# Side-chain substitutions in a minibinder against FlbT

The site considered here on the flagellar protein FlbT, from Rhodospirillales, mixes nonpolar side chains with acidic and basic ones across helices, strands and loops. A binder must cover greasy surface without stranding nearby charges away from water. All structures and outcomes below come from calculation, and none has been tested experimentally.

Target sequence: MPLKFTLRPGEKVIVNGAVIGRGEEPGSFYLFNKANFLRGREVMKEEKADTIEKKLYLIIQLIYLFPEDAPGNLEKFEIILAETMRHRPDSLTELTEVARLVHSGDYYRALKATAKLF

Starting 72-residue minibinder: QSSIEKLKELLRALGISDDDEFIFPDDDDADDDDDAADRNYPNPNAAAQAGGMSFAGFLLRILAKAFGLPLQ

Folding the sequences together gives this model.
Amino acid sequence: MPLKFTLRPGEKVIVNGAVIGRGEEPGSFYLFNKANFLRGREVMKEEKADTIEKKLYLIIQLIYLFPEDAPGNLEKFEIILAETMRHRPDSLTELTEVARLVHSGDYYRALKATAKLF
Amino acid sequence: QSSIEKLKELLRALGISDDDEFIFPDDDDADDDDDAADRNYPNPNAAAQAGGMSFAGFLLRILAKAFGLPLQ
């Protein structure tokens, strides 16, 4: 089943690295194939990643948005996740789930799971 | 070009200024009317990006970094 989405005025989405906004007319959109989809409001700026949990979100986001750079960013992910586990041993179950989602390539769900740790 | 420089270019295309508040996704996102804040977003080719390592091996490597465990 295709993914259906709408855009608010001024709202933009990212589809496989391309930024898409709406024109003057309202409308619905469909994604008929899998794509690296992210809404603009879900994008974290580097300067906002001031906690380890947000740094974890940022690195997962870079893997998702820029798959050409994924090997190097996965190495950074492992380092950052390990530091997060040391910082929050009480959250090891949740952090293991983030690792599982990243390992399976489910980066959007990994982002949402990471955001619950903020 | 680094991933961070690519991100800055992406943010410019999104029209996000330094003054804009970042709003992380959460369960209370009322604006997600067509994708319902669920986990059904289209997913790219997952196994190929994992490099073929088993999850147990991947997790053990991370745990070794975190807690100083011997690598298997």

Each step modifies the parent sequence, meaning the best design so far, and its substitutions are carried forward only if they improve on it. Target residues are labelled FlbT, and all others belong to the binder.

## Step 1. Positions 24 and 42

The pair p.Phe24Tyr + p.Pro42Leu is predicted to be harmless, without improving the starting design. Both positions lie in loops. Tyr24 stays against FlbT Phe118 but exchanges FlbT Met44 for Ala115. Leu42 extends the proline's contact with FlbT Leu3 to Leu31 and Lys34, although this wider coverage brings the pair no net advantage.

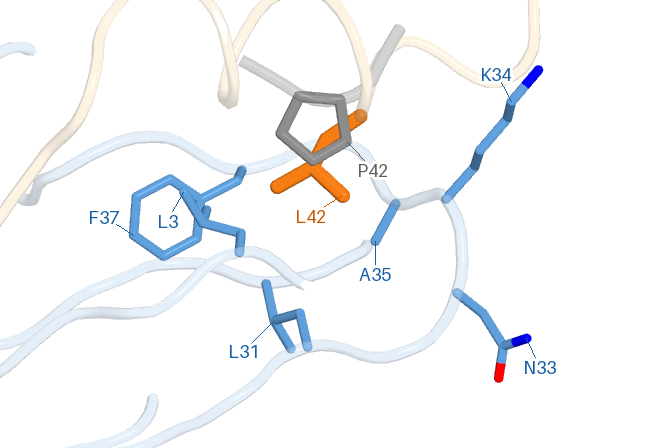
Close-up of p.Pro42Leu near FlbT Leu3, Leu31 and Lys34, with the old side chain gray, the new one orange and target residues blue. The close-ups each come from a single predicted structure, whose polar contacts are dashed; the discussion ignores those that don't recur across predictions.

## Step 2. Positions 18 and 67

The calculation neither favors nor disfavors p.Asp18Glu + p.Phe67Trp. Loop residue Asp18 lies near the like-charged FlbT Glu47, whereas Glu18 only grazes FlbT Lys45. In helix 4, Trp67 keeps the contact with FlbT Met85 but loses FlbT Arg86, and Ala66 parts from FlbT Met85. Any relief of repulsion may be offset by poorer packing.

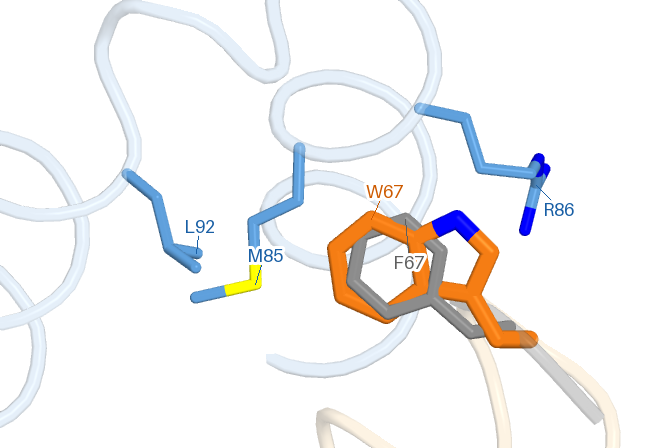
The p.Phe67Trp substitution with FlbT Met85, Arg86 and Leu92.

## Step 3. Positions 24 and 41

Combining p.Phe24Tyr + p.Tyr41Phe is computed to be neutral. Tyr24 here retains both partners of the phenylalanine, FlbT Met44 and Phe118. In its loop, the ring at position 41 shifts from FlbT Tyr108 to Lys34 and Ala35. Neither the added hydroxyl nor the removed one appears decisive.

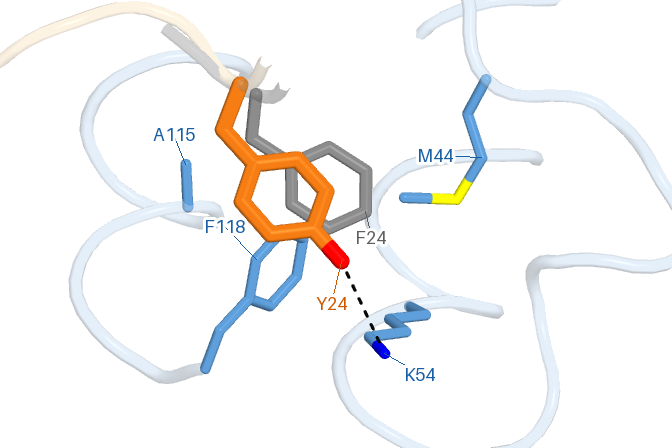
The p.Phe24Tyr substitution among FlbT Met44, Lys54, Ala115 and Phe118.

## Step 4. Positions 42 and 49

With p.Pro42Ala + p.Gln49Asn, the prediction is essentially unchanged. Ala42 gives up FlbT Leu3 and merely brushes FlbT Gly105. The amide at position 49, in helix 3, skims the surface near FlbT Leu74 at either length. These contacts seem peripheral, and the starting design remains the parent sequence.

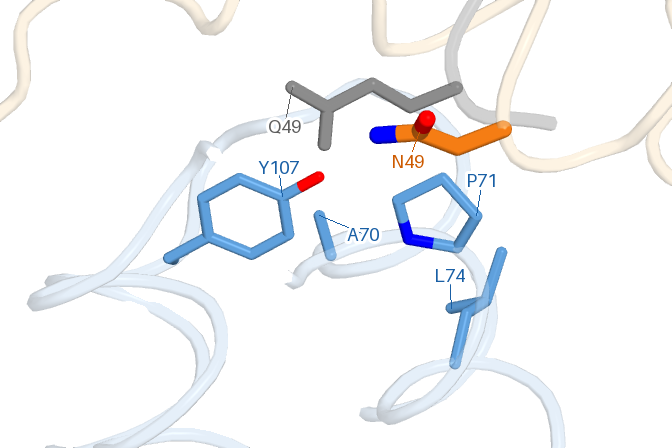
The p.Gln49Asn substitution near FlbT Ala70, Leu74 and Tyr107, with the old binder superposed on the new pose.

## Step 5. Positions 38 and 50

The pair p.Asp38Met + p.Ala50Leu is favored by the calculation and is carried into a new parent sequence. Asp38, in helix 2, has no stable partner. Met38 lies against FlbT Leu3, Leu31, Phe32, Asn33 and Lys34, and its backbone hydrogen-bonds to that of FlbT Ala35. In helix 3, Leu50 keeps the alanine's contact with FlbT His103 and also reaches FlbT Leu74.

Both substitutions plausibly bury nonpolar surface that a carboxylate or a methyl group covers poorly, but their contributions cannot be separated. Elsewhere, Phe22 gains FlbT Phe118 and the Asp33 backbone bonds to FlbT Arg109.

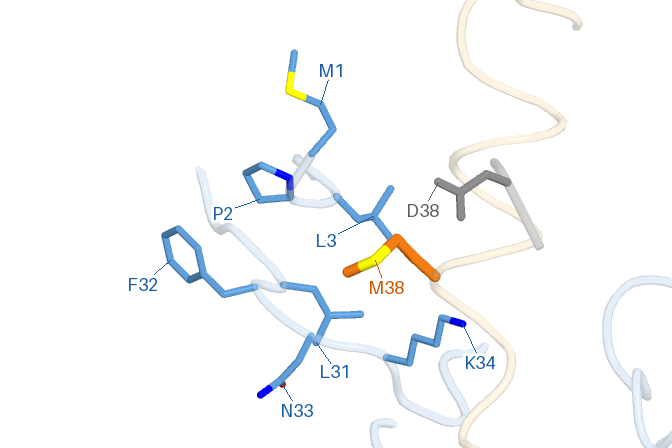
The p.Asp38Met substitution beside FlbT Leu3 and Leu31 to Lys34, with the old binder superposed on the new pose.

## Step 6. Positions 41 and 62

Introducing p.Tyr41Ile + p.Ile62Val is predicted to be harmless but no more. Ile41 preserves the contact with FlbT Ala35 and a backbone hydrogen bond to FlbT Asn36, so the ring seems dispensable. In helix 4, the smaller Val62 still meets FlbT Glu78, Leu81, Ala82 and Met85, though Leu63 and Ala66 lose that methionine.

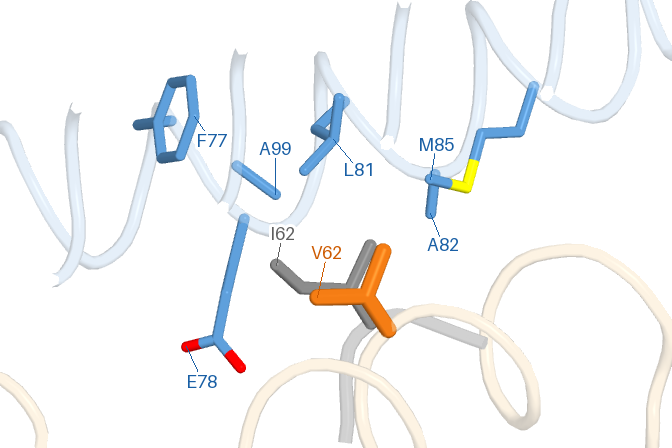
The p.Ile62Val substitution facing FlbT Glu78, Leu81, Ala82 and Met85.

## Step 7. Positions 23 and 62

No appreciable change is computed for p.Ile23Val + p.Ile62Val. In the loop, Val23 stops packing against FlbT Arg41, but the hydrogen bond between their backbones persists. Val62 again retains the isoleucine's partners, suggesting that either branched nonpolar side chain suits this patch.

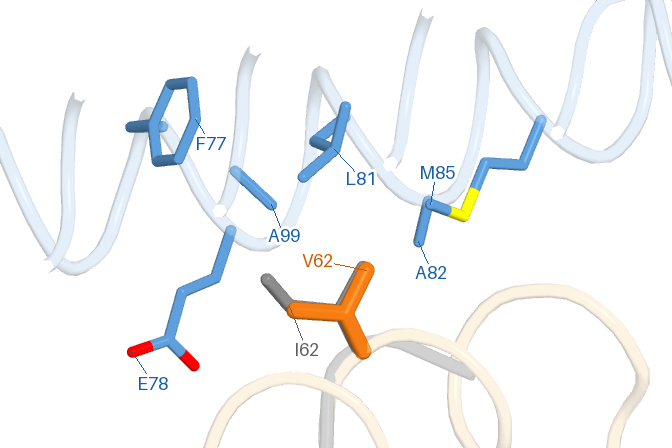
The p.Ile62Val substitution with FlbT Phe77, Leu81, Met85 and Ala99.

## Step 8. Positions 23 and 61

The outcome of p.Ile23Asp + p.Arg61His is computed to be neutral. Asp23 keeps both the packing and the backbone bond with FlbT Arg41, so this position appears to depend little on its side chain. In helix 4, His61 replaces the arginine's salt bridge to FlbT Glu78 with a hydrogen bond, which may be an adequate substitute.

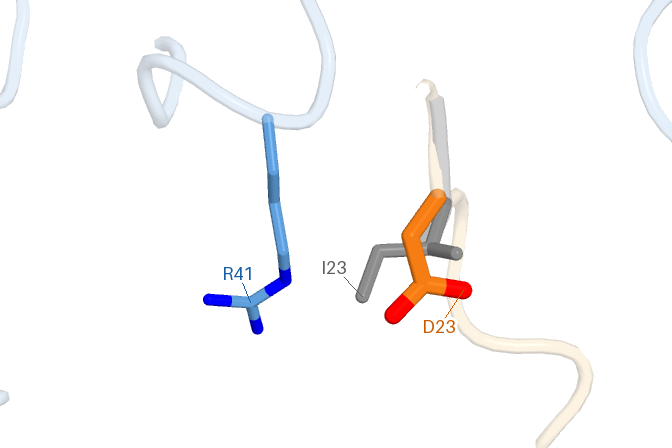
The p.Ile23Asp substitution next to FlbT Arg41.

## Step 9. Positions 8 and 11

The helix 1 pair p.Lys8Arg + p.Leu11Asn is neither favored nor disfavored. Arg8 forms a salt bridge with FlbT Glu46, which the lysine scarcely reaches. Asn11 largely withdraws from FlbT Lys45, and the Ser17 backbone loses its bond to that residue. Gains and losses may cancel.

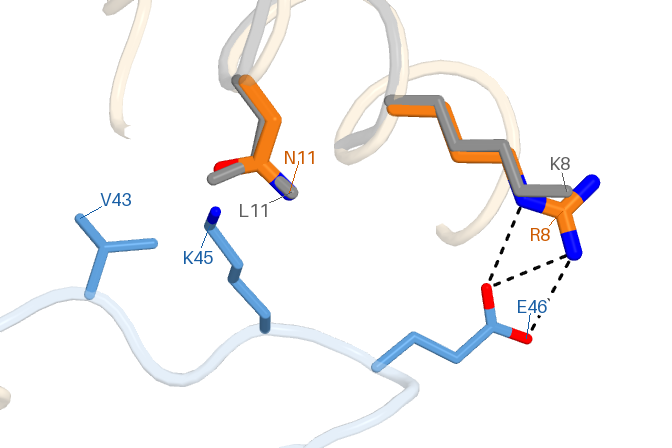
The p.Lys8Arg + p.Leu11Asn substitutions near FlbT Val43, Lys45 and Glu46.

## Step 10. Positions 21 and 33

For p.Glu21Asn + p.Asp33Glu, the calculation shows no real difference. Loop position 21 goes from marginal contact with FlbT Arg41 to no persistent partner. In helix 2, the longer Glu33 adds a salt bridge to the existing backbone bond with FlbT Arg109. Such ion pairs often yield little because both charges must shed water.

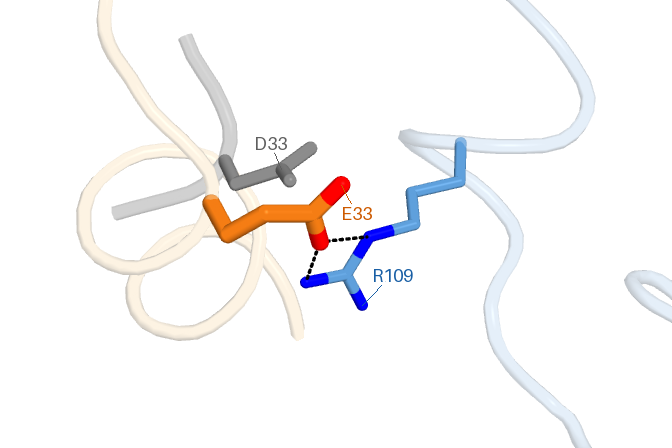
The p.Asp33Glu substitution with FlbT Arg109.

## Step 11. Positions 13 and 17

The substitutions p.Ala13Leu + p.Ser17Arg are predicted to be harmless, and are not retained. Leu13, in helix 1, touches FlbT Val19 as the alanine does, while Leu10 loses that contact, so coverage may simply be redistributed. Loop position 17 bonds to FlbT Lys45 through its backbone, which arginine supplies as well as serine.

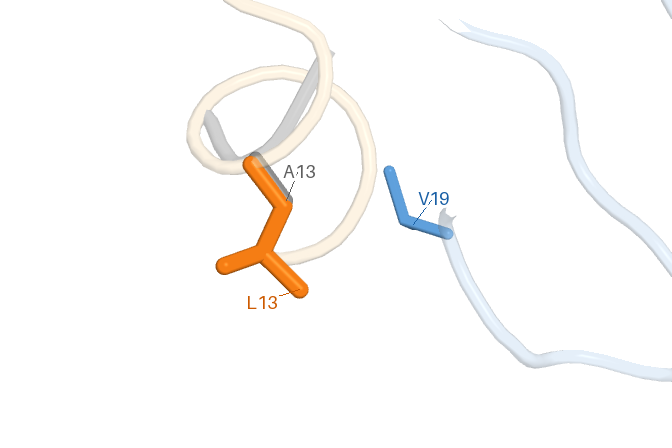
The p.Ala13Leu substitution beside FlbT Val19.

## Step 12. Positions 21 and 32

Making p.Glu21Asp + p.Asp32Gly leaves the prediction about level with the parent sequence. Either acid at position 21 only grazes FlbT Arg41, and position 32, in helix 2, lacks a lasting partner before and after. Little interface is at stake at either position.

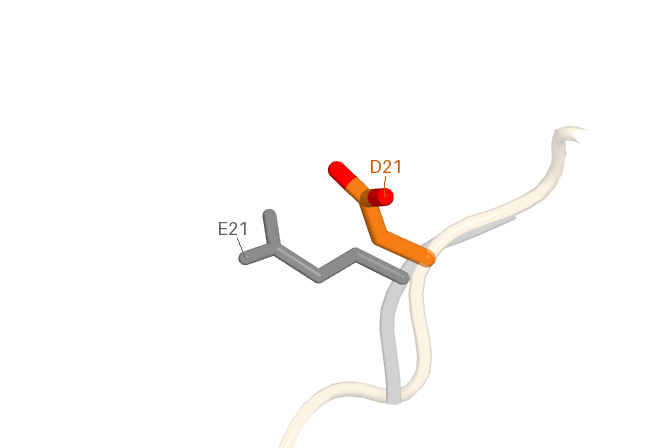
The p.Glu21Asp substitution, with no target residue close enough to be drawn.

## Step 13. Positions 59 and 63

In helix 4, p.Leu59Tyr + p.Leu63Trp is computed to be neutral. Tyr59 adds a hydrogen bond to the leucine's contact with FlbT Thr96 and reaches FlbT Met85. Trp63 extends from that methionine to FlbT Leu92. Ile62 meanwhile loses FlbT Met85, so the larger rings may partly displace existing packing.

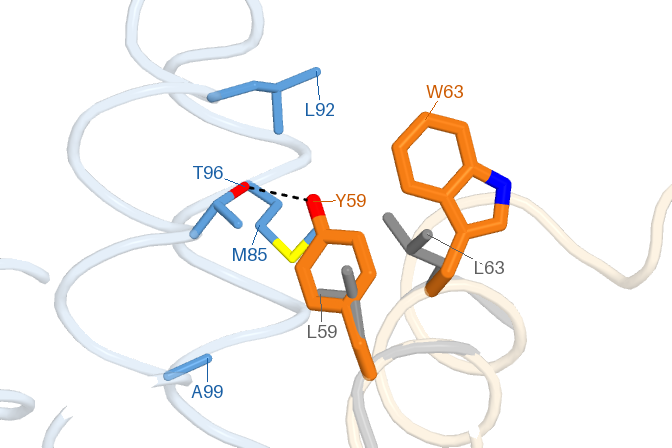
The p.Leu59Tyr + p.Leu63Trp substitutions against FlbT Met85, Leu92 and Thr96.

## Step 14. Positions 17 and 65

The calculation is indifferent to p.Ser17Ala + p.Lys65Arg. Ala17 maintains the backbone bond to FlbT Lys45, again suggesting that the side chain matters little. In helix 4, Arg65 trades the lysine's salt bridge with FlbT Glu78 for packing against FlbT Ile79 and Ala82, apparently a fair exchange.

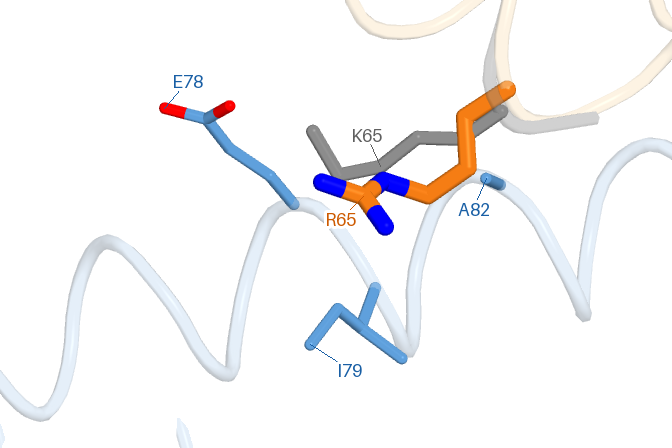
The p.Lys65Arg substitution near FlbT Glu78, Ile79 and Ala82.

## Step 15. Positions 10 and 22

The pair p.Leu10Met + p.Phe22Met is predicted to be harmless. In helix 1, Met10 keeps FlbT Ile14 and Leu65 and swaps FlbT Val19 for Gly17 and Phe66. Loop residue Phe22 covers FlbT Glu42, Val43, Met44, Tyr57 and Phe118, whereas Met22 meets only FlbT Arg41. Pro25 picks up FlbT Tyr57 and Tyr108, which may compensate.

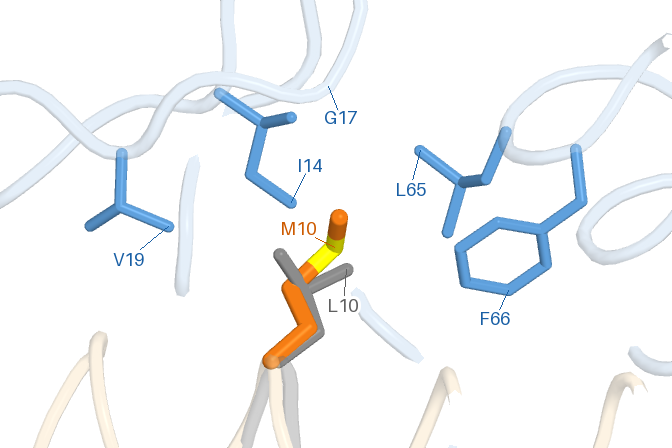
The p.Leu10Met substitution among FlbT Ile14, Gly17, Val19, Leu65 and Phe66.

## Step 16. Positions 53 and 62

The pair p.Met53Val + p.Ile62Lys is disfavored by the calculation and is discarded. Val53, in a loop, retains the backbone bond to FlbT His103. Lys62 forms a salt bridge with FlbT Glu78 and keeps FlbT Leu81, but loses FlbT Ala82 and Met85, while Phe58 parts from FlbT Phe77. A charge on this largely nonpolar patch is the likelier cause, since valine is tolerated there, although an effect of Val53 cannot be excluded.

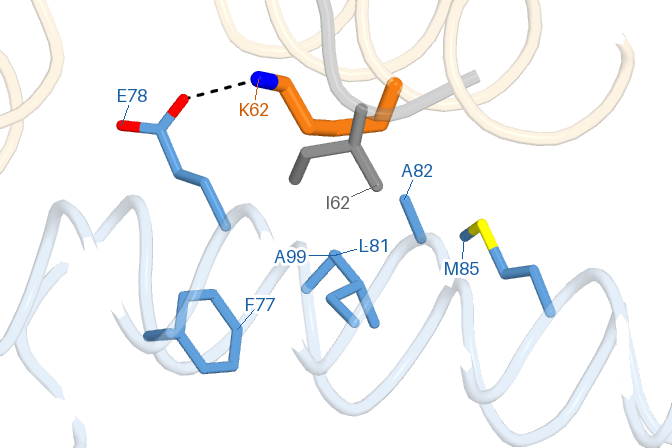
The p.Ile62Lys substitution with FlbT Phe77, Glu78, Leu81, Ala82 and Met85.

## Step 17. Positions 22 and 32

A neutral result is computed for p.Phe22Leu + p.Asp32Asn. Leu22 surrenders the ring's broad packing and only brushes FlbT Arg41 and Val43, while Asn32 remains unengaged like the aspartate. The contacts do not explain why this loss costs so little.

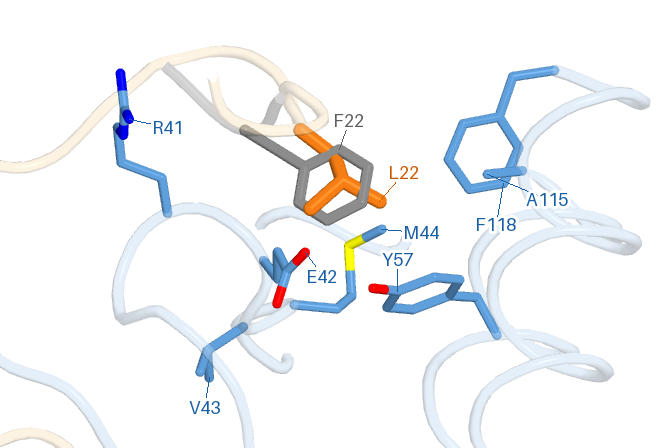
The p.Phe22Leu substitution near FlbT Arg41 to Met44, Tyr57 and Phe118.

## Step 18. Positions 24 and 53

The pair p.Phe24Ala + p.Met53Leu is predicted to be helpful and is retained. In the parent sequence, Phe24 lies against FlbT Glu42, Tyr57, Leu111, Lys112 and Ala115, whereas Ala24 has only a glancing contact with FlbT Ala115. Neighboring Pro25 now rests on FlbT Tyr57 and Tyr108, and Phe55 gains FlbT Thr96. Leu53 keeps the backbone bond to FlbT His103.

Removing the ring may let the loop settle more comfortably, consistent with the equally bulky tyrosine bringing no benefit. However, similar Pro25 contacts appear without improvement in step 15, and neither substitution is tested alone, so the cause remains uncertain.

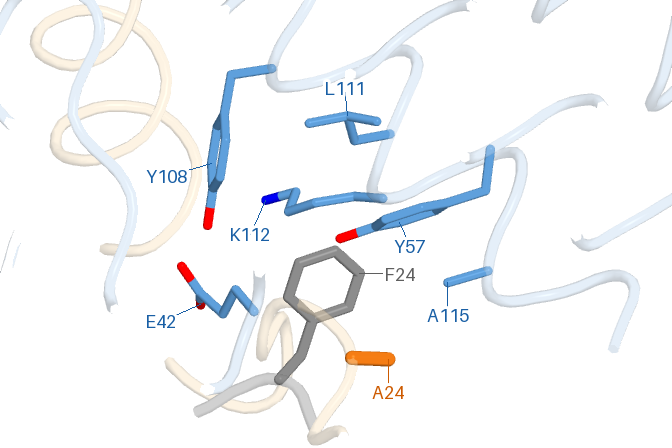
The p.Phe24Ala substitution near FlbT Glu42, Tyr57, Leu111, Lys112 and Ala115.

## The resulting design

The best design carries p.Phe24Ala + p.Asp38Met + p.Ala50Leu + p.Met53Leu. It is computed to be far more favorable than the starting design, and its interface is predicted with confidence.

Final sequence: QSSIEKLKELLRALGISDDDEFIAPDDDDADDDDDAAMRNYPNPNAAAQLGGLSFAGFLLRILAKAFGLPLQ

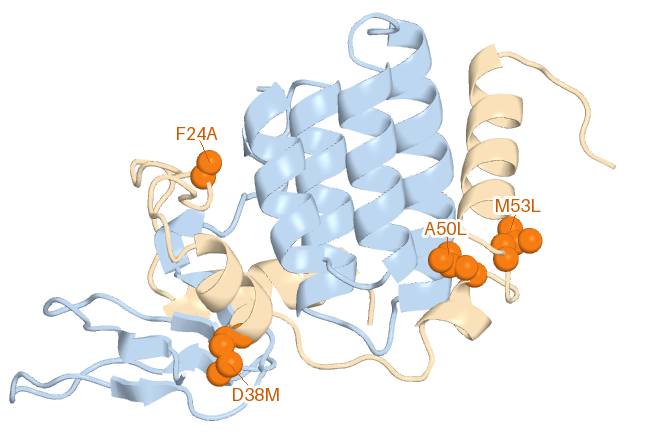
The whole final complex, with FlbT pale blue, the binder pale orange and side chains that differ from the start as orange spheres.

## What the predictions favor at this site

The predictions favor nonpolar coverage of several patches. Met38 against FlbT Leu3 and Leu31 and Leu50 against FlbT Leu74 and His103 are favored together. Helix 4 presents Phe55, Phe58 and position 62 to the surface around FlbT Phe77, Leu81, Met85 and Ala99, with isoleucine or valine suiting position 62. Helix 1 places Leu7, Leu10 and Leu14 along FlbT Leu62, Leu65 and Ile14. Of these helix 1 and 4 positions, only 10 and 62 are varied, so the importance of the others is inferred from contacts.

In the loops, a small residue at position 24 is favored together with leucine at 53. Positions 17, 23 and 41 hydrogen-bond through their backbones and accept varied side chains, and Phe22 is replaceable despite its broad contacts.

The main thing to avoid appears to be a charge at position 62, even one that finds a partner. Added salt bridges from positions 8 and 33 and larger rings at 59, 63 and 67 bring no predicted gain in the combinations examined.